# Designing a nanobody against ion transport peptide-like from Araneoidea

Target, ion transport peptide-like: MLYRAVLVFMMALQIVSCDPWEDKFESVGCKGKYDKYKMAHLERICDECYELYKEQDIHLDCRSHCFGSGTFFKCMESVALSELRKQQVLHSWDILRRVN

Starting nanobody, numbered sequentially along the chain: DVQLVESGGGLVQAGGSLRLSCAASGFTSDTIFMYWGRQAPGKGREWVSGISYPSGSTAYASSVKGRFTISRDNAKNTLYLQMNNLKPEDTALYYCVKLSLPDGSFSYNRPVIDYWGQGTQVTVSS

Computed backbone of the complex, before any changes:
């Protein structure tokens, strides 16, 4: 009994990636190409959005469907004001979301 | 159902020009962004240019800035890409993407809907 519980725990630990950004990529539902820096860029949008509005629901809603939610786009309009930043967001969005 | 149909591709000599069109059919009211991407043979996708529908703001990849111009005609539900001073490295399948937000509510966890065109080939000969 204990040996099997340890084996299941060890196998579950190995299934969960040691790269916390790849874990986030999978947990928010991204199915495109994993890219650590593009993940961080979109996460920053959501973090800044939370700091602006202070609504707890933003944490989940902004990241949902691989940053493909209405909340994310409202957040982007609120915090990603420069054209360069919007360009970086859309590029990141395309890479992380589009299944090849 | 929304469909995106690209046209205007073809074979052109370096230094030439083409204008691509992306015609959206069906219900298009909730558009938040449209953009052009391209994919060369054996290469990954490259984002080219996009336009925000709320503001009309445009953005360009550095590789095309000053040569390409994105525009739209909302009455015709059509996105355009004017491509000038074309180079062999611009050879690619060009596709458009439409991002729609069904109700625009900030408080709803609803997915943005992606519509993808099948693309139009642009080949630039030297």
């Amino acid at each position: 009994m204990l040996y099997r519980a340890v084996l299941v725990f060890m196998m579950a630990l190995q299934i969960v990636s040691c790269d916390p950004w790849e874990d986030k990529f999978e947990s928010v539902g991204c199915k495109g190409k994993y890219d650590k820096y593009k993940m961080a860029h979109l996460e920053r949008i959501c973090d800044e959005c939370y700091e602006l509005y202070k609504e707890q629901d933003i944490h989940l809603d902004c990241r949902s469907h691989c940053f493909g939610s209405g909340t994310f786009f409202k957040c982007m309009e609120s915090v990603a004001l420069s054209e360069l930043r919007k360009q970086q967001v859309l590029h990141s969005w395309d890479i992380l979301r589009r299944v090849n | 159902d929304v469909q995106l149909v690209e046209s205007g591709g073809g074979l052109v000599q370096a230094g030439g020009s083409l204008r691509l069109s992306c015609a959206a059919s069906g219900f298009t009211s909730d558009t938040i962004f449209m953009y052009w991407g391209r994919q060369a043979p054996g290469k990954g996708r490259e984002w080219v240019s996009g336009i925000s529908y709320p503001s009309g703001s445009t953005a360009y990849a550095s590789s095309v800035k000053g040569r390409f111009t994105i525009s739209r005609d909302n009455a015709k539900n059509t996105l355009y890409l004017q491509m000038n001073n074309l180079k062999p490295e611009d050879t690619a399948l060009y596709y458009c993407v439409k991002l729609s937000l069904p109700d625009g509510s900030f408080s709803y966890n609803r997915p943005v809907i992606d519509y993808w065109g099948q693309g139009t080939q642009v080949t630039v000969s030297s």

All structures and binding effects described here come from computation rather than measurement.

## Round 1: T58L + G104K + F106P

The starting nanobody is the first parent sequence. Its T58, in CDR2, grazes target E83. In CDR3, G104 has no lasting contact, while F106 lies against target T71 and K74 and hydrogen-bonds to T71 through its backbone.

The variant is predicted to bring no gain and no loss, so the parent stays. L58 and K104 add no contacts, and P106 leaves the target. Binder Y108 forms backbone hydrogen bonds with target G70 and T71, which may compensate.

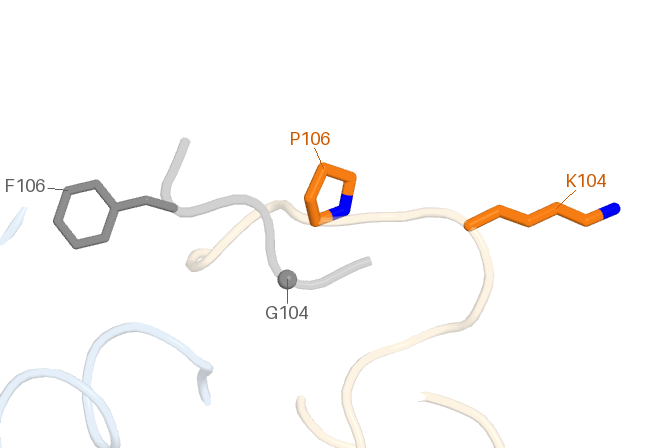
F106P and G104K, with the old binder overlaid on the new pose, old side chains gray and new ones orange; target residues, blue in these close-ups, are too distant to be drawn. Each close-up shows one of several predicted models, with close polar atoms joined by dashes; the description keeps to bonds found in a majority of the models.

## Round 2: Y108S

Binder Y108, in CDR3, only brushes target T71.

Y108S is probably a much better binder and becomes the parent sequence. Serine lightly touches target S69 and T71, and a backbone hydrogen bond to target Q87 passes from binder Y60 to S62. These modest changes do not explain the gain, but a small side chain may let the loop settle more comfortably.

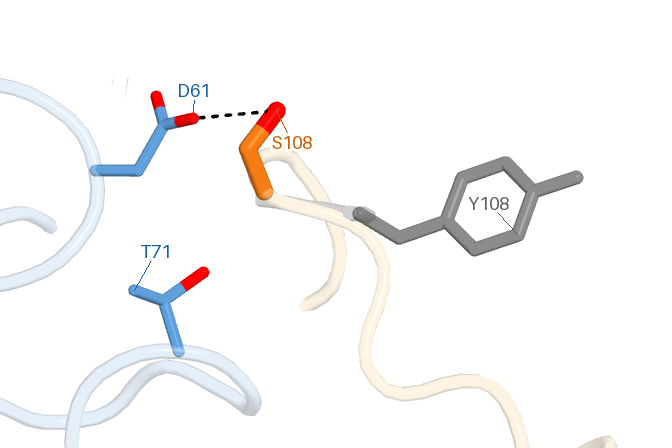
Y108S with target D61 and T71.

## Round 3: Y35L + L99T + L101D

In CDR1, Y35 packs against and hydrogen-bonds to target D94. In CDR3, L99 rests on target F73 and W93, and L101 on target G70.

In the modelled complex, this combination strongly reduces affinity and is discarded. No reliable pose emerges. Removing a hydrogen bond while making two greasy contacts polar is plausibly costly, though no single mutation can be blamed.

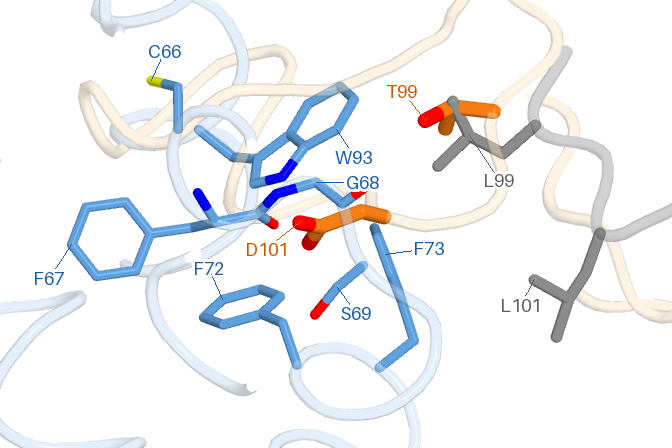
L101D and L99T, overlaid on the earlier pose, with target G68, S69, F73 and W93.

## Round 4: Y35F

This mutation removes only the hydroxyl of binder Y35, its hydrogen-bonding group at target D94.

With the parent sequence as the baseline, Y35F sharply lowers predicted affinity and is rejected. F35 hardly reaches D94. Binder Y95 also loses its hydrogen bond to D94, and binder R110 its backbone bond to target G70. In this background, the hydroxyl appears to help hold the wider interface in place.

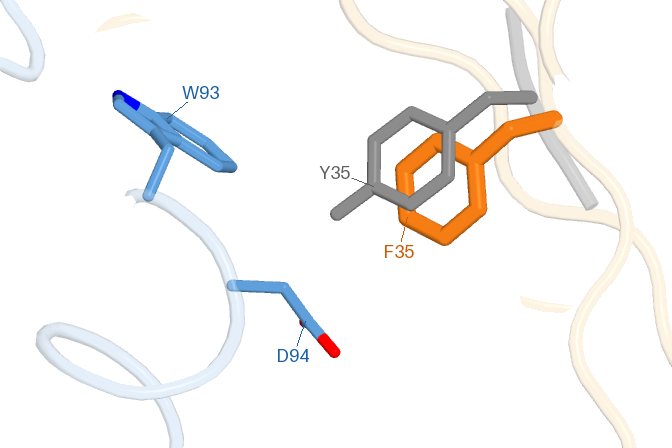
Y35F with target W93 and D94.

## Round 5: S108I

Binder S108 makes only glancing contact with target S69 and T71.

As a result of S108I, computed affinity decreases steeply, and serine stays. Yet isoleucine packs against target D61 and T71 and makes backbone hydrogen bonds to T71. The contacts do not account for the loss; as with tyrosine, bulk here may strain the loop.

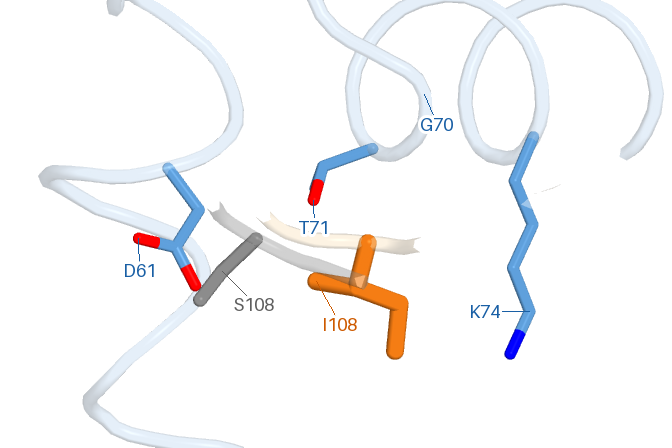
S108I with target D61, G70, T71 and K74.

## Round 6: L99I + V112L + D114N

All three positions lie in CDR3. L99 touches target F73 and W93. V112 covers target G68, S69 and F73, with a backbone hydrogen bond to G68. D114 leans on target W93 and forms a salt bridge with target R97.

The variant is one to drop, as it is predicted to bind worse. L112 preserves valine's contacts, but I99 loses F73 and uncharged N114 gives up the salt bridge. Either loss could contribute, as could the loosening of binder L101 and R110 from target G70.

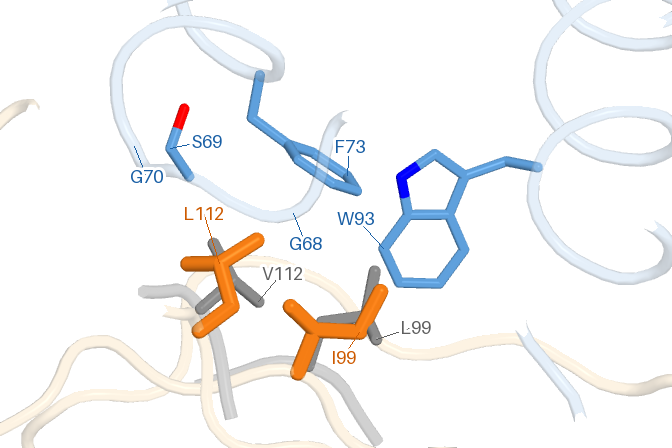
V112L and L99I with target G68, S69, F73 and W93.

## Round 7: F33P + Y35V + V112T

In CDR1, F33 packs against target L90 and Y35 bonds to target D94. In CDR3, V112 sits on target G68, S69 and F73.

This is probably a far worse binder, and the parent is kept. The model finds no dependable pose. Two aromatic rings disappear, proline constrains the backbone, and threonine brings a hydroxyl toward target F73, any of which might disrupt the fit.

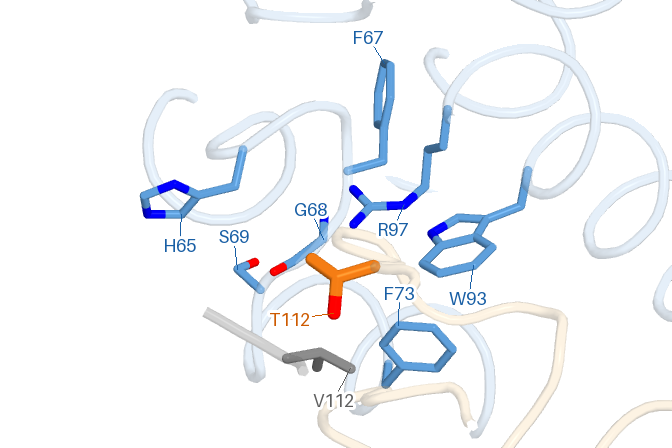
V112T, overlaid on the earlier pose, with target G68, S69 and F73.

## Round 8: I32L + A59L + S107T

I32, in CDR1, contacts target F73. A59, in CDR2, skims target E83, and S107, in CDR3, skims target T71.

For the complex, the combination is predicted to be affinity-reducing, so it is set aside. L32 and T107 behave like their predecessors, while L59 presses on target E83 and K86. Binder S62 and R110 lose their backbone bonds to target Q87 and G70, respectively. The larger residue at 59 may nudge the binder away, but it is not tested alone.

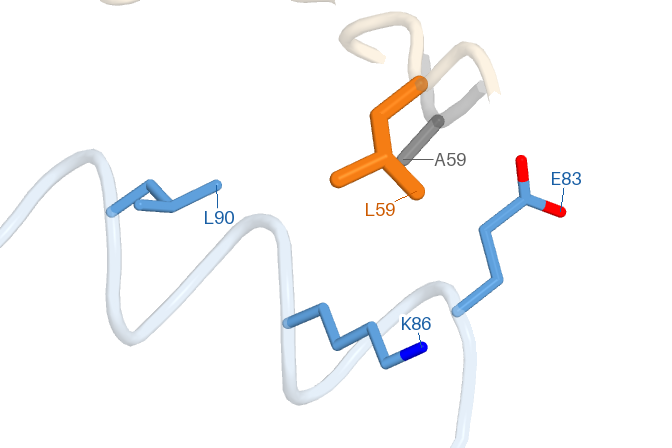
A59L with target E83, K86 and L90.

## Round 9: S108L

Binder S108 again starts with just a light touch on target S69 and T71.

Relative to the parent sequence, S108L greatly lowers modelled affinity and is not kept. Leucine packs against T71 and bonds to it through the backbone, while binder S62 loses its bond to target Q87. Serine now outperforms tyrosine, isoleucine and leucine, suggesting that small size or flexibility matters more here than added contact.

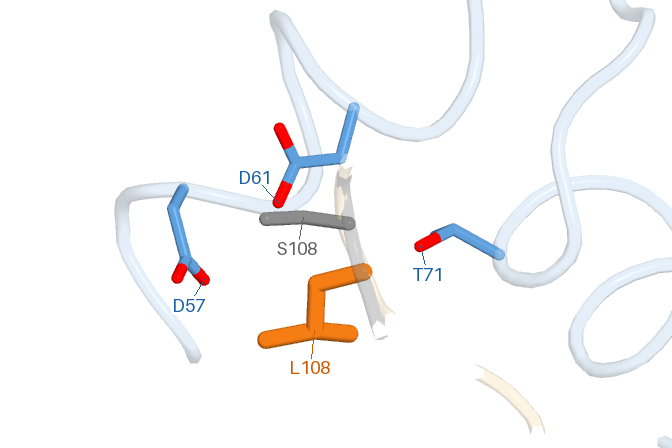
S108L with target D57, D61 and T71.

## Round 10: F33L + Y35F + R110Q

Binder F33 lies against target L90, Y35 packs against and bonds to target D94, and R110 makes a backbone hydrogen bond with target G70.

With these mutations, predicted affinity increases substantially, giving a new parent sequence. L33 retains L90, and Q110 retains the G70 bond, which needs no particular side chain. F35 lacks the hydroxyl but packs against target W93 as well as D94. Since Y35F alone is unfavorable in round 4, its effect seems to depend on the accompanying mutations. A smaller residue at 33 may give the ring room to settle.

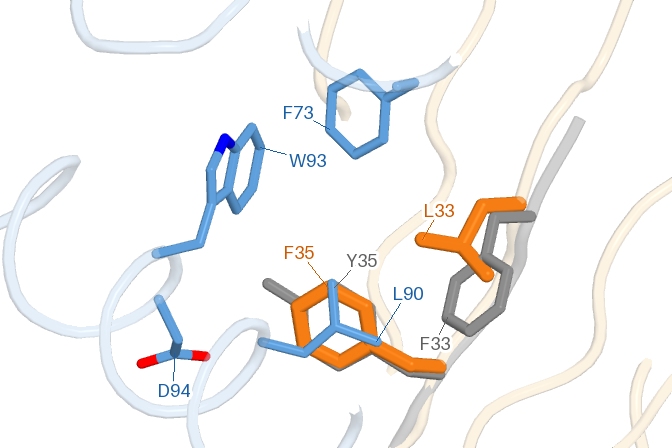
Y35F and F33L with target F73, L90, W93 and D94.

## Round 11: F106L + S108F + V112L

In the current parent's CDR3, F106 lies across target G70, F73 and K74, and the S108 backbone bonds to target T71. V112 contacts target G68 and F73.

The variant is predicted to bind far worse and is dropped. L106 loses steady contact, and L112 trades F73 for target S69. F108 packs against target T71 and K74, while binder L33 and L101 lose their packing. Bulk at 108 is a likely contributor given the single mutations there, though the other two changes may also matter.

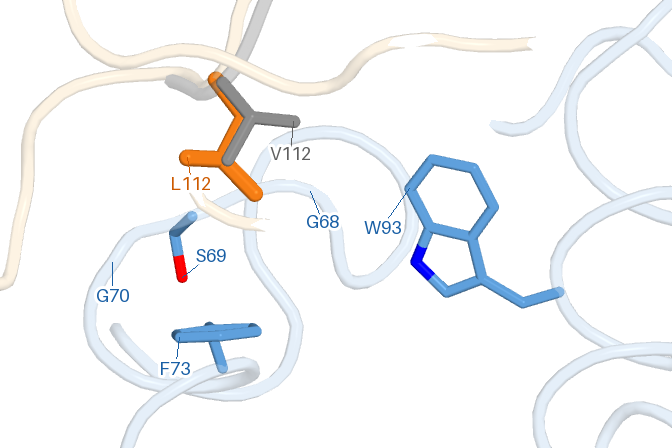
V112L with target G68, S69, F73 and W93.

## Round 12: F35Y

Binder F35 packs against target W93 and D94, and this mutation restores its hydroxyl.

F35Y is probably a neutral change for binding, so the parent keeps phenylalanine. Tyrosine holds both contacts and regains the D94 hydrogen bond, while binder L33 loses its packing against target L90, perhaps offsetting that. Either ring suits this background, which points to F33L, R110Q or both as the source of the round 10 gain.

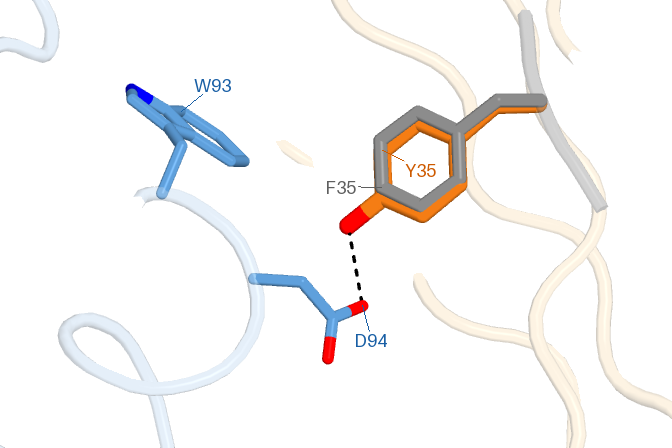
F35Y with target W93 and D94.

## Round 13: F35Y + F106Y + N109H

Binder F35 sits on target W93 and D94, and F106 on target G70, F73 and K74. The backbone of N109, in CDR3, bonds to target H65.

In the modelled complex, this combination enhances affinity and becomes the parent sequence. Y35 bonds to D94, Y106 covers F73 and K74 and reaches target E77, and H109 packs against target D61. Both new CDR3 rings carry polar groups that may suit these acidic neighbors. Because F35Y alone is neutral, the gain probably involves F106Y, N109H or both.

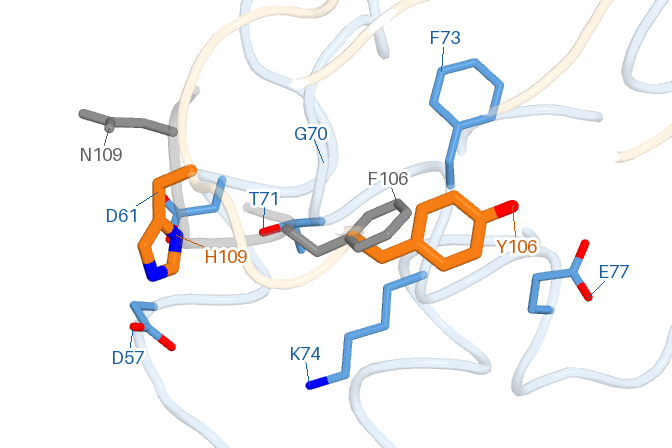
F106Y and N109H with target D61, F73, K74 and E77.

## Round 14: A59S + L99D + P111V

Binder A59 now packs against target K86. In CDR3, L99 contacts target F73 and W93, and P111 contacts target H65.

Against the parent sequence, these mutations markedly lower predicted affinity and are rejected. No trustworthy pose results. Burying aspartate against two aromatic rings is a likely problem, although losing proline's rigidity may also unsettle the loop.

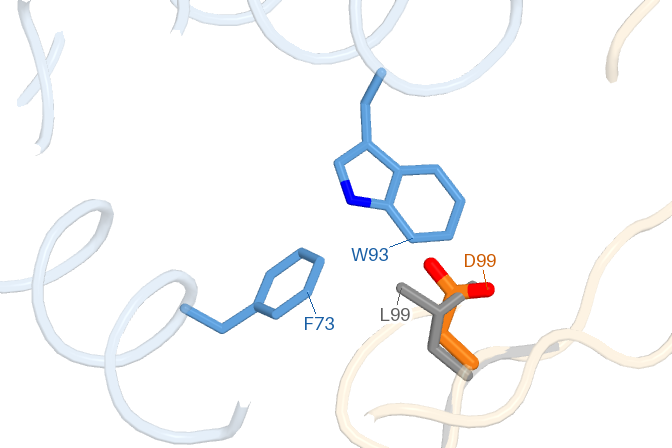
L99D, overlaid on the earlier pose, with target F73 and W93.

## Round 15: L33K

Binder L33 lies just within reach of target F73 and L90.

As a result of L33K, computed affinity falls sharply, and leucine stays. Lysine packs against F73 and forms a salt bridge with target E77, while binder A59 loses target K86. The salt bridge may not repay the cost of stripping water from a charge in these largely hydrophobic surroundings.

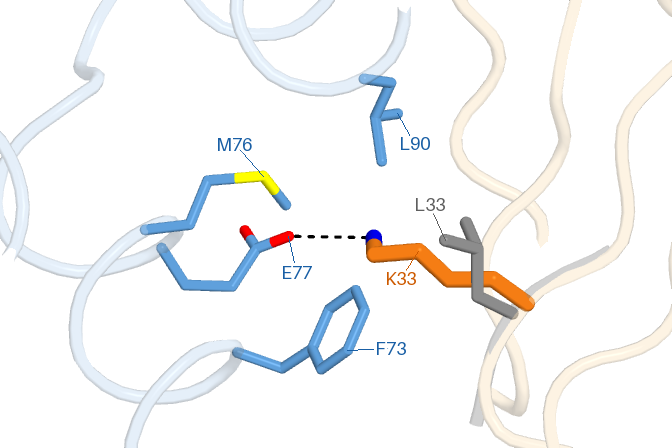
L33K with target F73, M76, E77 and L90.

## Round 16: L33F + Y106N + P111H

Binder L33 grazes target F73 and L90, Y106 spans target F73, K74 and E77, and P111 rests on target H65.

This variant is dropped, with much weaker binding predicted. F33 packs widely against target F73, M76, L90 and W93, and H111 keeps H65, but N106 disengages. Binder residues 59 to 61 rearrange their contacts, and binder R45 approaches the like charge of target R98. Losing the ring at 106 or crowding at 33 could be responsible.

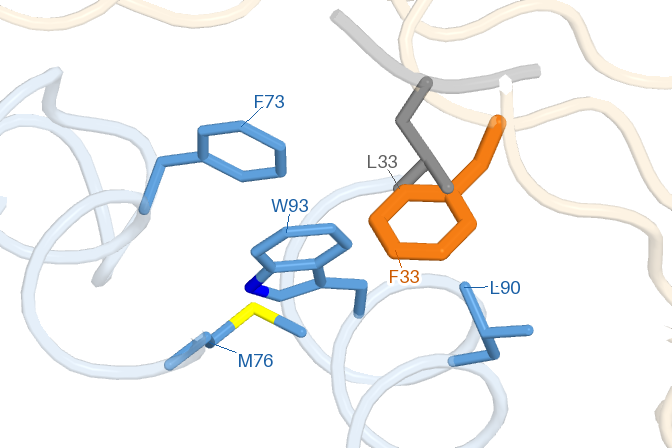
L33F with target F73, M76, L90 and W93.

## Round 17: T58V + Y106I + V112E

Binder T58 brushes target E83, and Y106 covers target F73, K74 and E77. V112 fits against target G68, S69 and F73.

The result is probably a much poorer binder and is not carried forward. Its pose cannot be assigned with confidence. Glutamate at 112 would put a charge beside target F73 and backbone carbonyls, and isoleucine may lack the reach of tyrosine at 106.

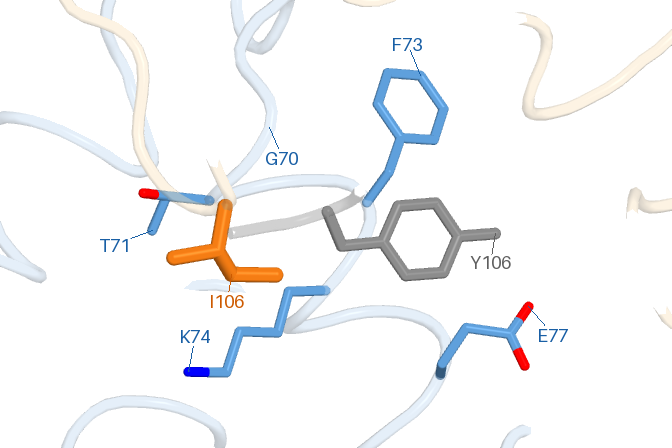
Y106I, overlaid on the earlier pose, with target F73, K74 and E77.

## Round 18: Y35Q + S52N + Q110N

Binder Y35 packs against target W93 and D94 and bonds to D94. S52, in CDR2, grazes target E77, and the Q110 backbone bonds to target G70.

For the complex, this set is predicted to be strongly affinity-reducing, so the parent stands. The binder shifts position. Q35 bonds to target R98 and N52 to target E77, but N110 loses G70, and framework R45 of the binder loses its salt bridge to target D94. The new bonds apparently cannot replace the network around D94, which the ring at 35 may help organize.

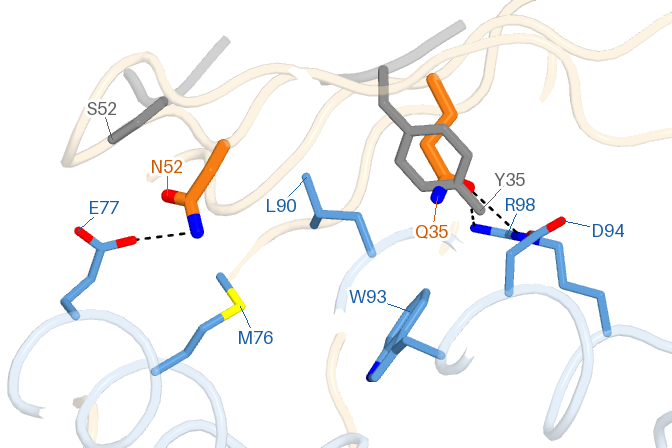
Y35Q and S52N with target E77, W93, D94 and R98.

## Round 19: L33A + Y106P + H109F

Binder L33 lightly touches target F73 and L90, Y106 lies on target F73, K74 and E77, and H109 meets target D61.

Compared with the parent sequence, these mutations greatly lower predicted affinity and are discarded. No convincing pose is found. Alanine may leave a gap, and phenylalanine offers D61 no polar partner. Proline at 106 is tolerated in round 1, but there binder Y108, since replaced, picks up contacts.

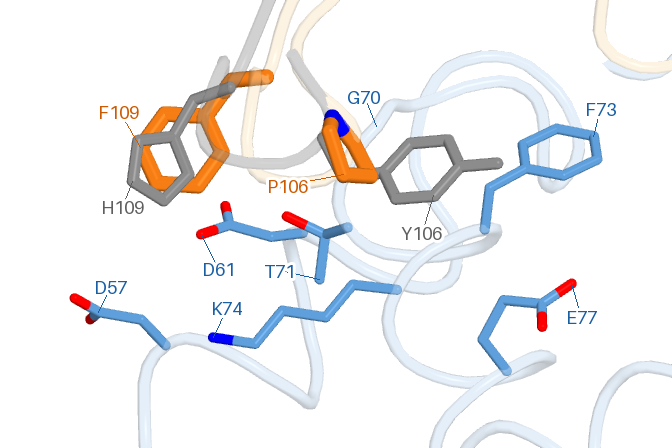
Y106P and H109F, overlaid on the earlier pose, with target D61, F73, K74 and E77.

## The final design and what the target favors

The best design comes from round 13 and carries F33L + F106Y + Y108S + N109H + R110Q. It has a confidently modelled interface and is predicted to bind far better than the starting nanobody.

Final sequence: DVQLVESGGGLVQAGGSLRLSCAASGFTSDTILMYWGRQAPGKGREWVSGISYPSGSTAYASSVKGRFTISRDNAKNTLYLQMNNLKPEDTALYYCVKLSLPDGSYSSHQPVIDYWGQGTQVTVSS

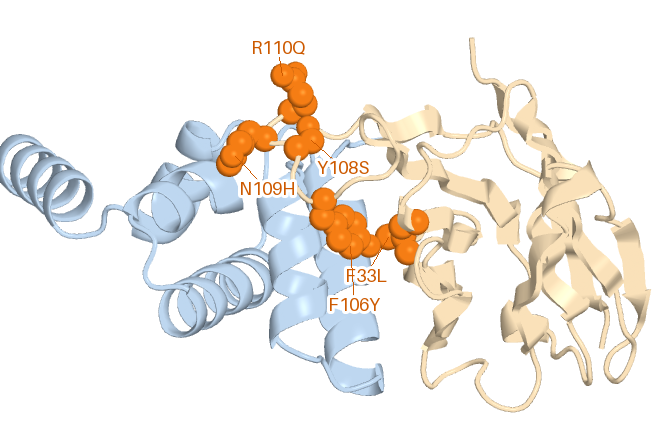
The final complex, with the target pale blue, the binder pale orange and the side chains that differ from the start as orange spheres.

The predictions favor hydrophobic cover for target F73 and W93, supplied by binder I32, L99 and V112, and an aromatic ring at binder position 35. Tyrosine is the safer ring because it bonds to target D94, while phenylalanine works in only one of the two backgrounds tried. Binder R45 and Y95 also engage D94, D114 pairs with target R97, and W47 packs against target Q87, L90 and H91. Of these four, only D114 is mutated, and never alone.

Along CDR3, the predictions favor backbone hydrogen bonds from binder positions 110 and 112 to target G70 and G68, and above all a small serine at 108. The best model also has leucine at 33, tyrosine at 106, histidine at 109 and glutamine at 110, though these arrive in groups and their separate contributions are uncertain.

The clearest things to avoid are bulk at binder position 108 and lysine at 33. Combined mutations also argue against acidic residues at 99 or 112 and against removing the ring at 35. Extra contacts alone are a poor guide, since several variants gain packing or a salt bridge and are still predicted to bind worse.